# Two helices on a Bro-N domain: what the interface rewards

## How the starting design sits

Our target was a Bro-N domain-containing protein from a termite gut metagenome; the sequence may be only one domain of it. Our binder was a minibinder of 63 residues, with two helices joined by a short loop. Both sequences are worth having in front of us.

Target: MKTTEKGRLSITTDRNNKQVVVFQPINNTIWMNRNELCELFGVYMQATNVAIDAIFKAKIFRVEDVCKCQRHVKGNRINYDITEVNLDVVVAMAFHLDSPNAMLLRKWFMEQLMRPKRIDFSLLNTTQNYSLN

Starting design: MSSEEDEIIKQVIKKFIRLLEAIIRSLKRKAENSSGDKAKLYKKRIEIAEKYLAKLKERLREI

Modelled complex:
Amino acid sequence: MKTTEKGRLSITTDRNNKQVVVFQPINNTIWMNRNELCELFGVYMQATNVAIDAIFKAKIFRVEDVCKCQRHVKGNRINYDITEVNLDVVVAMAFHLDSPNAMLLRKWFMEQLMRPKRIDFSLLNTTQNYSLN
Amino acid sequence: MSSEEDEIIKQVIKKFIRLLEAIIRSLKRKAENSSGDKAKLYKKRIEIAEKYLAKLKERLREI
């Protein structure tokens, strides 16, 4: 139930070895944890953490606007860890990473914004809404 | 109906314009604080982001 409230952004390969982006937003955004970001961008956790750290050190965003945190107790301290980031952070990460998947996503994001509007928003949750074609 | 969809698209594009402008400022600061291959890397990312920013601004004017 709660994972379906996060939406989905991923890169898959069709039968012709062409990469396609799956984008299924919920409430006009997505939420992704660090493991999902590693898979999306095709990078290891170290690169993911470095990009996230760089983005937040750059003061592009207020953390409370673009992140979810969970409370963790370590000894007698309460720590707040960033558990998920939203689409805005994902876009910024695409410009802070150099993986082939990051390059694909930069192009894909721009193409979605440049297309003539011919997709009904009520259809955003179908696979046909994420194709680069 | 069409007017509502156009306004939503405009707001999304305006949001991405602001996001790209912020990313470009961040990358420029990193380029200034870097040297050699690292600075060249940031400059390439800046060029890509600026190209996309210009396209988004043109798109916004067309709507």

Every structure and every effect here is computed: each verdict reflects how a structure prediction model rated the interface, and nothing was measured in an assay. Whether any of these designs really binds is unknown.

Start with helix 1 of the binder, which was modelled lying across a largely greasy patch of the target. F16 packed against the target's V91 and L113, L19 against F61 and V91, L20 against F95, and I23 against A92 and F95. A22 and S26 sat over I60. Near the start of the helix, I9 rested on K117, and K15 formed a salt bridge with D88.

Helix 2 supplied the other side. Y52 packed against F95, R106 and M110, and L56 covered M110 and L113. K55 and R59 both reached M114. Farther up, R45 held H96 and made a salt bridge with D98. So the target offered a hydrophobic strip centred on F95, M110 and L113, with charged and polar residues around it.

In each round, mutations were made on the best design so far, and the result replaced it only if it was predicted to be better.

## The middle of helix 1

The first round paired I13L with I23P. Together they were predicted to weaken binding, so the starting design stayed in place. L13 only grazed L113, just as I13 had. P23 still touched A92 and F95 and even added H96, but the whole pose shifted. On helix 2, R45 lost its salt bridge with D98 and its packing on H96, while A49 came away from F95. Proline fits poorly in the middle of a helix, which probably contributed, though the two mutations were never separated.

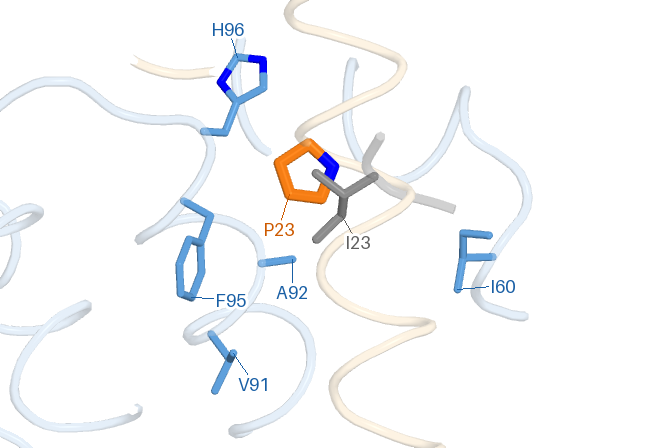
I23P beside the target's I60, V91, A92, F95 and H96, with the old side chain in gray, the new one in orange and the target's residues in blue. Each close-up shows one of several predicted models, with close polar atoms joined by dashes; the description keeps to bonds found in a majority of the models.

Next came L20F with A49S. Binding was again predicted to weaken, and the pair was dropped. F20 kept F95 and reached M110 as well, so the larger ring did gain contact. S49, however, only skimmed F95, where A49 had packed against it. R45 also ended up close to the target's R106, and two positive charges side by side may have cost something. More contact at one position did not guarantee a better interface.

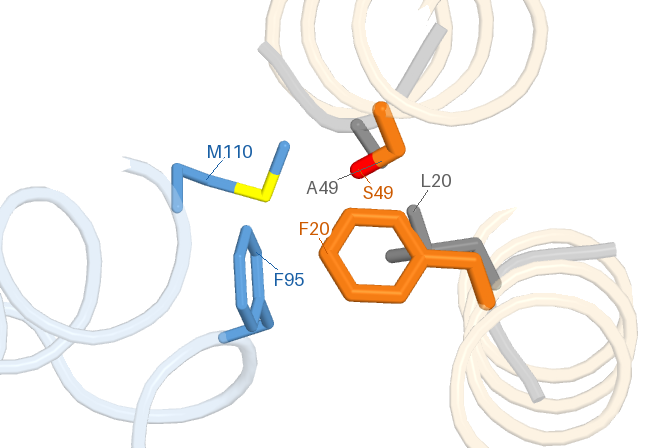
L20F and A49S beside the target's F95 and M110.

## Helix 2 and the upper rim

Y52L and K55W were tried together on helix 2. This round was predicted to weaken binding severely, and neither mutation was kept. The model no longer placed the binder with confidence, so there were no new contacts to interpret. What we do know is what Y52 had been doing: its ring lay against F95, R106 and M110. Leucine has no aromatic ring to offer there, a plausible part of the loss, but K55W changed at the same time and may share the blame.

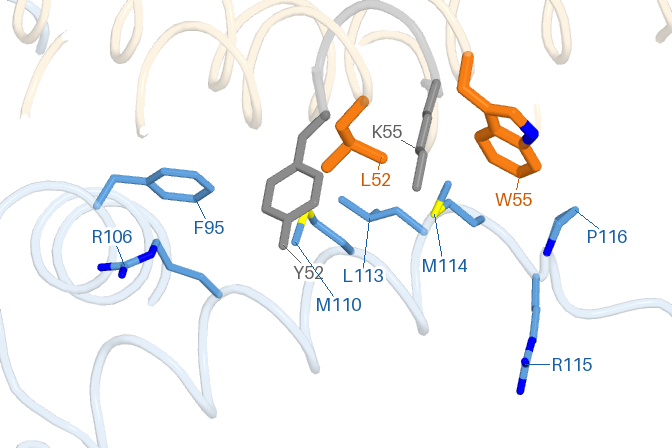
Y52L and K55W near the target's F95, R106, M110, L113, M114, R115 and P116.

The following round moved to the rim with A22T and L41K, and the pair was predicted to weaken binding. The best design so far was still the starting one. T22 packed on I60 as A22 had, and K41 brushed D98 much as L41 had. The one recorded loss was R45's packing on H96. Threonine is more polar than alanine, which may suit I60 less well, but the contacts themselves do not settle the matter.

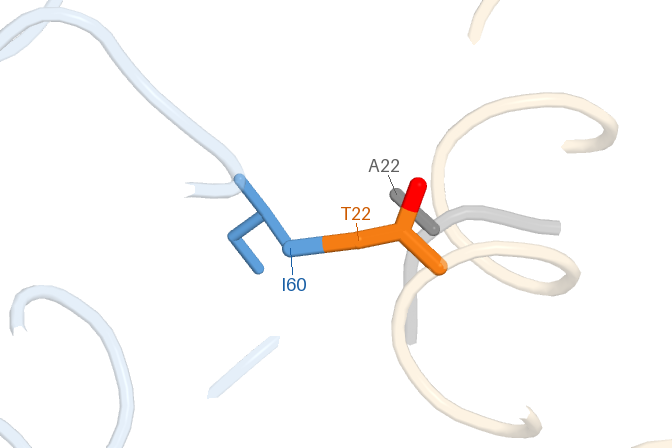
A22T beside the target's I60.

K40R was tested alone, and predicted binding held level, so it was not carried forward. Neither lysine nor arginine had a steady contact with the target at position 40, and both are positively charged, so a flat result is unsurprising. R45 again lost its packing on H96, while F16 gained M110. Since that same R45 loss came with no penalty here, it cannot by itself account for the round before.

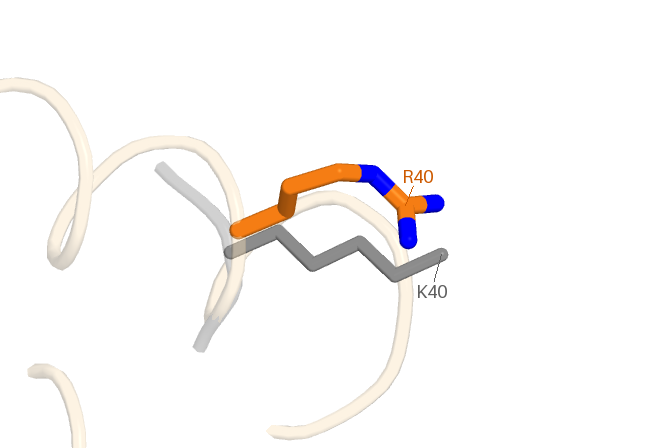
K40R, with no target residue close enough to be drawn.

## The start of helix 1 and the far end of helix 2

D6K and I9F came next, near the start of helix 1. This pair was predicted to strengthen binding, and it became the best design so far. D6 had only brushed K117, and K6 found no steady contact. The clearer change was at position 9, where I9 had packed on K117 and F9 now packed on L113. A large hydrophobic ring against a leucine is a sensible match, so F9 is the likelier contributor, although D6K was never tested without it.

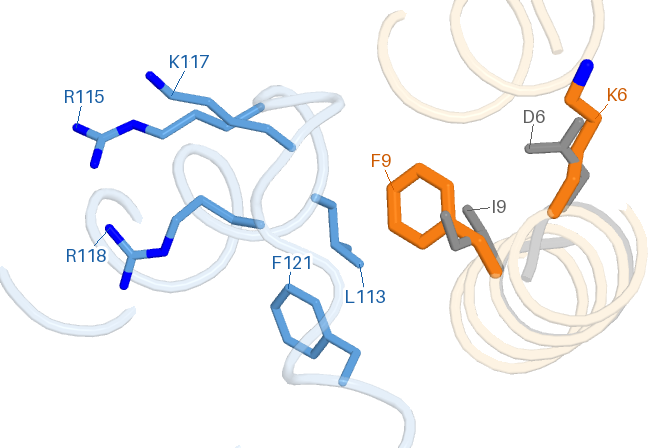
D6K and I9F near the target's L113, R115, K117, R118 and F121.

From that new base, Q11R and K55M were introduced, and no real change in binding was predicted. The pair was set aside. Position 11 had no steady partner before or after. At position 55, lysine had lightly touched M110 and M114, while methionine packed more firmly on M114. I23 also picked up V91. Methionine is a natural partner for another methionine, yet the extra packing brought no predicted benefit.

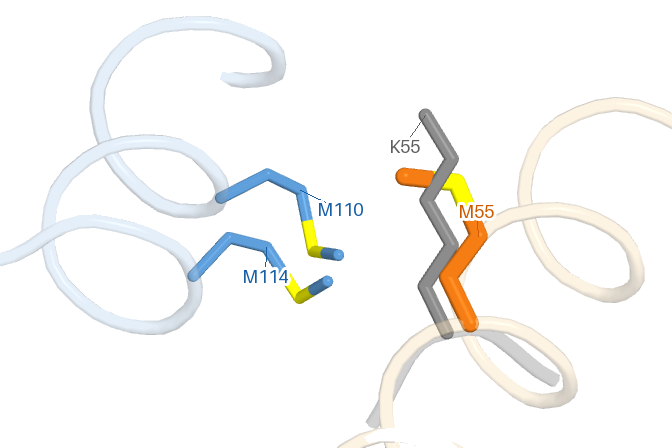
K55M beside the target's M110 and M114.

K15M and R59Y followed, and together they were predicted to weaken binding, so both were discarded. K15 had been making its salt bridge with D88 and also packing on Y130. M15 had no steady contact at all. Y59 kept M114 but gave up P116, and the pose shifted. Methionine carries no charge to pair with D88, so losing that bridge probably hurt, though the pairing with R59Y leaves some doubt.

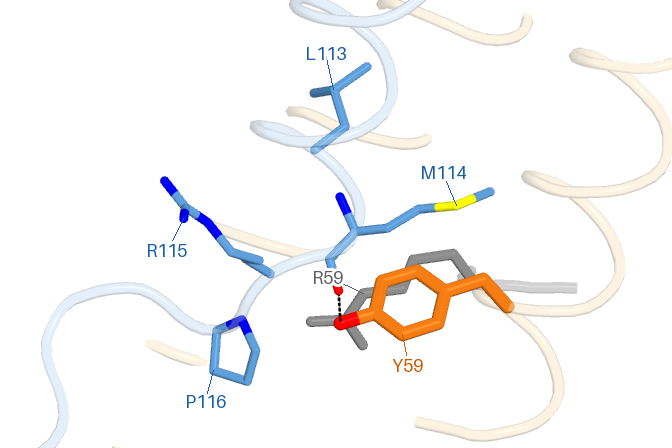
R59Y beside the target's L113, M114, R115 and P116.

L56A was a single mutation, so its effect can be read directly. It was predicted to strengthen binding and was carried forward. On paper this looks odd: L56 had packed on both M110 and L113, while A56 barely reached M110. In exchange, K55 settled against M110. The smaller side chain may have eased crowding between the helix and the target, but the contacts alone do not explain the gain.

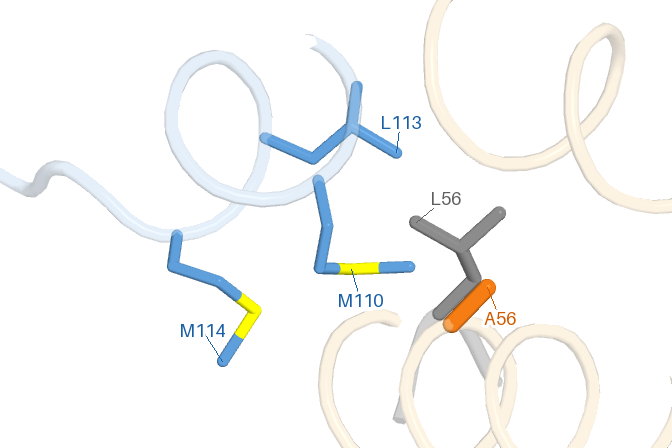
L56A beside the target's M110, L113 and M114.

## The F95 and H96 corner

L27F was then combined with K44R. The pair was predicted to strengthen binding by a large margin, and it became the best design so far. L27 had packed on H96 only; F27 covered both F95 and H96. Around it, F16 gained F95 and I23 gained H96, while F16 gave up F109 and I48 gave up F95. Position 44 had no steady contact either way and stayed positively charged. An aromatic ring is well suited to a surface made of phenylalanine and histidine, so L27F is the more likely source of the gain.

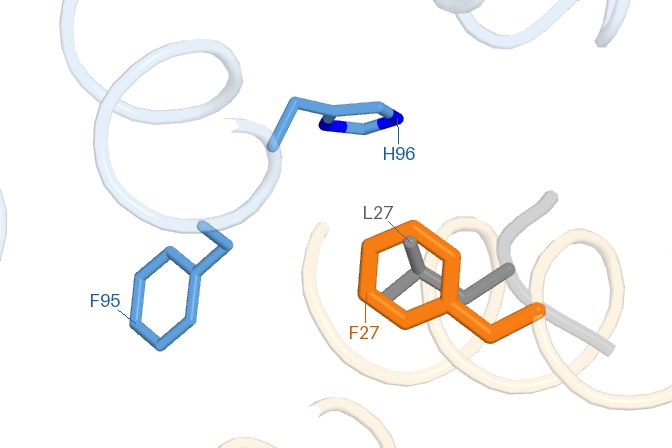
L27F beside the target's F95 and H96.

The next round put leucine back with F27L and added R29H. Binding was predicted to weaken, and F27 stayed. L27 fell back to packing on H96 alone. F16 lost both V91 and F95, and I23 lost H96, though it gained V91. S26 gained packing on I60 and a hydrogen bond to H96, but these did not make up the difference. H29, like R29 before it, made only light contact near A58. The loss fits the idea that the larger ring at position 27 matters, though R29H came along with it.

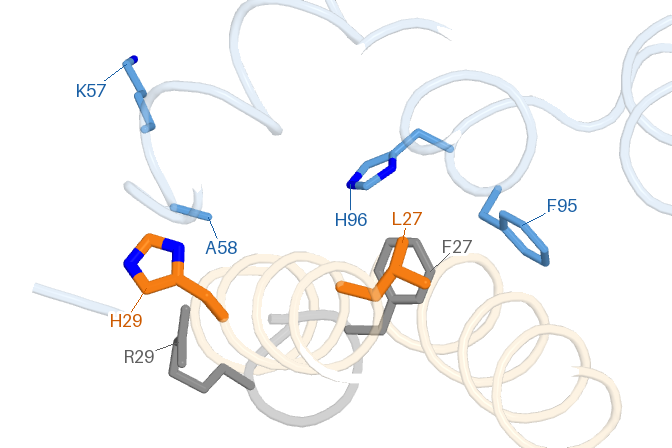
F27L and R29H near the target's K57, A58, F95 and H96.

## Back along both helices

F9Y and A49S were tried together, and predicted binding stayed about where it was. The best design so far kept F9 and A49. Y9 still packed on L113, added P116 and formed a hydrogen bond to the backbone of L113, but it let go of K117. S49 skimmed F95 just as A49 now did. Both rings at position 9 can cover L113, which may be why the tyrosine's extra hydrogen bond made little difference.

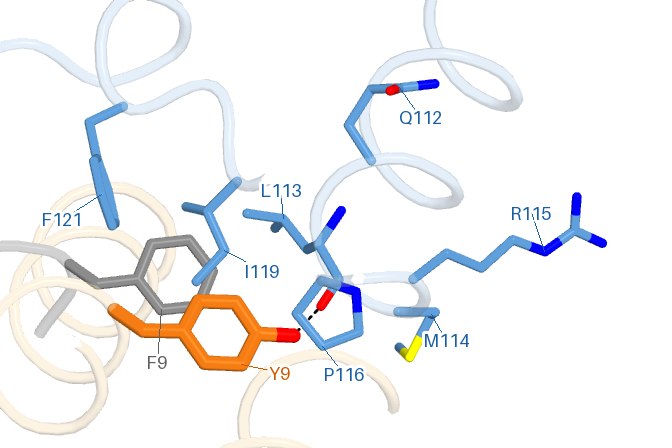
F9Y near the target's Q112, L113, M114, R115, P116, I119 and F121.

S26Q joined Y52D in the following round, and the combination was predicted to weaken binding. Neither was kept. Q26 looked productive: it packed on A58 and hydrogen-bonded to H96 and to the backbone of A54. Y52 had been packing on F95, R106, K107 and M110, with a hydrogen bond to the backbone of K107. D52 kept only M110. Aspartate is small and has no ring to cover F95, and that loss probably outweighed the gains at position 26.

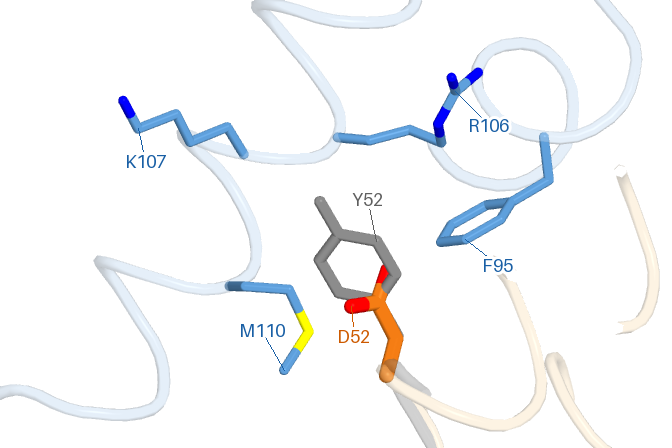
Y52D beside the target's F95, R106, K107 and M110.

K30E reversed a charge near the end of helix 1, and predicted binding barely moved. It was not adopted. K30 had only grazed A54, and E30 had no steady contact. A54 is a small, uncharged residue, so there was little there for either charge to act on.

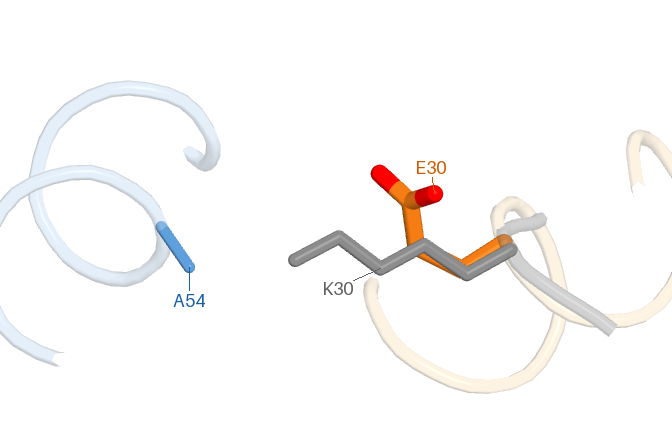
K30E beside the target's A54.

R59F also left predicted binding essentially unchanged, and R59 was retained. Arginine had packed on M114 and hydrogen-bonded to the backbone of L113. Phenylalanine kept the M114 packing but lost the hydrogen bond, and F16 came away from F95. Hydrophobic packing against M114 may have compensated for the lost polar contact.

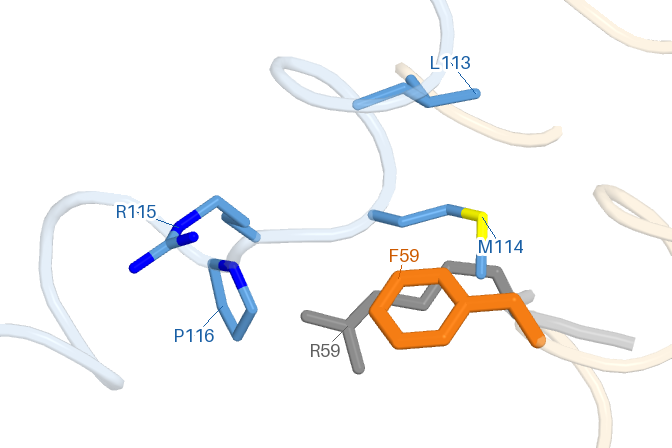
R59F beside the target's L113, M114, R115 and P116.

R29P was tried alone, and no meaningful change was predicted, so R29 remained. It had only brushed A58, and P29 had no steady contact, leaving little to lose. The result also shows that arginine is not essential at position 29, which makes F27L the stronger suspect in the earlier paired round, without proving it.

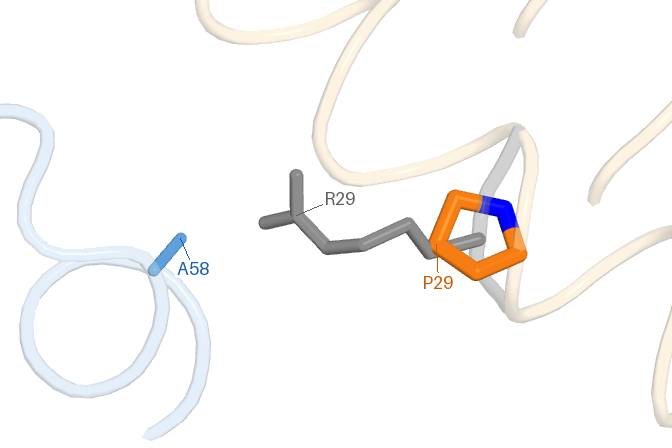
R29P beside the target's A58.

## The design that came through

The overall best was the design that gained L27F and K44R on top of D6K, I9F and L56A. It was predicted to bind far more strongly than the starting design, and the model placed its interface with confidence.

Final design: MSSEEKEIFKQVIKKFIRLLEAIIRSFKRKAENSSGDKAKLYKRRIEIAEKYLAKAKERLREI

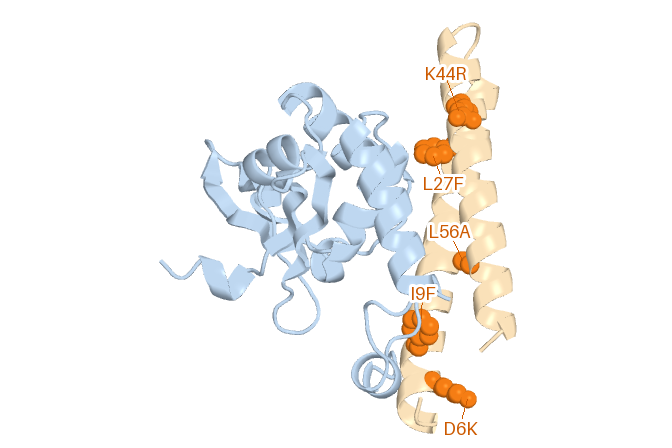
The whole final complex, with the target in pale blue, the binder in pale orange and the side chains that differ from the start as orange spheres.

## What this target wants from a binder

The predictions favor a greasy, partly aromatic face on helix 1. Position 27 appears to want phenylalanine against F95 and H96, a view supported by two rounds, each with a second mutation present. Position 9 seems to suit an aromatic ring over L113, whether phenylalanine or tyrosine. Positions 16, 19, 20 and 23 fill the strip between them with hydrophobic side chains. At position 20, leucine looks safer than phenylalanine, though that test was also paired.

On helix 2, Y52 is the residue to protect. Both rounds that replaced it were predicted to weaken binding, and both fit the loss of its ring, even though neither tested it alone. Position 56 favors a small side chain, the one clear gain from a single mutation. Charge matters at the edges: K15 pairs with D88 and R45 with D98, so keeping both is sensible, although R45 itself was never mutated.

Proline in the middle of helix 1 is best avoided, as is giving up K15's charge, with the caution that each was tested alongside another mutation. Positions 29, 30, 40 and 59 tolerated the single changes tried there, so they offer room to adjust other properties. The broader lesson is to judge the whole interface: here, adding contacts at one residue often failed to help, and removing some at position 56 was predicted to do good.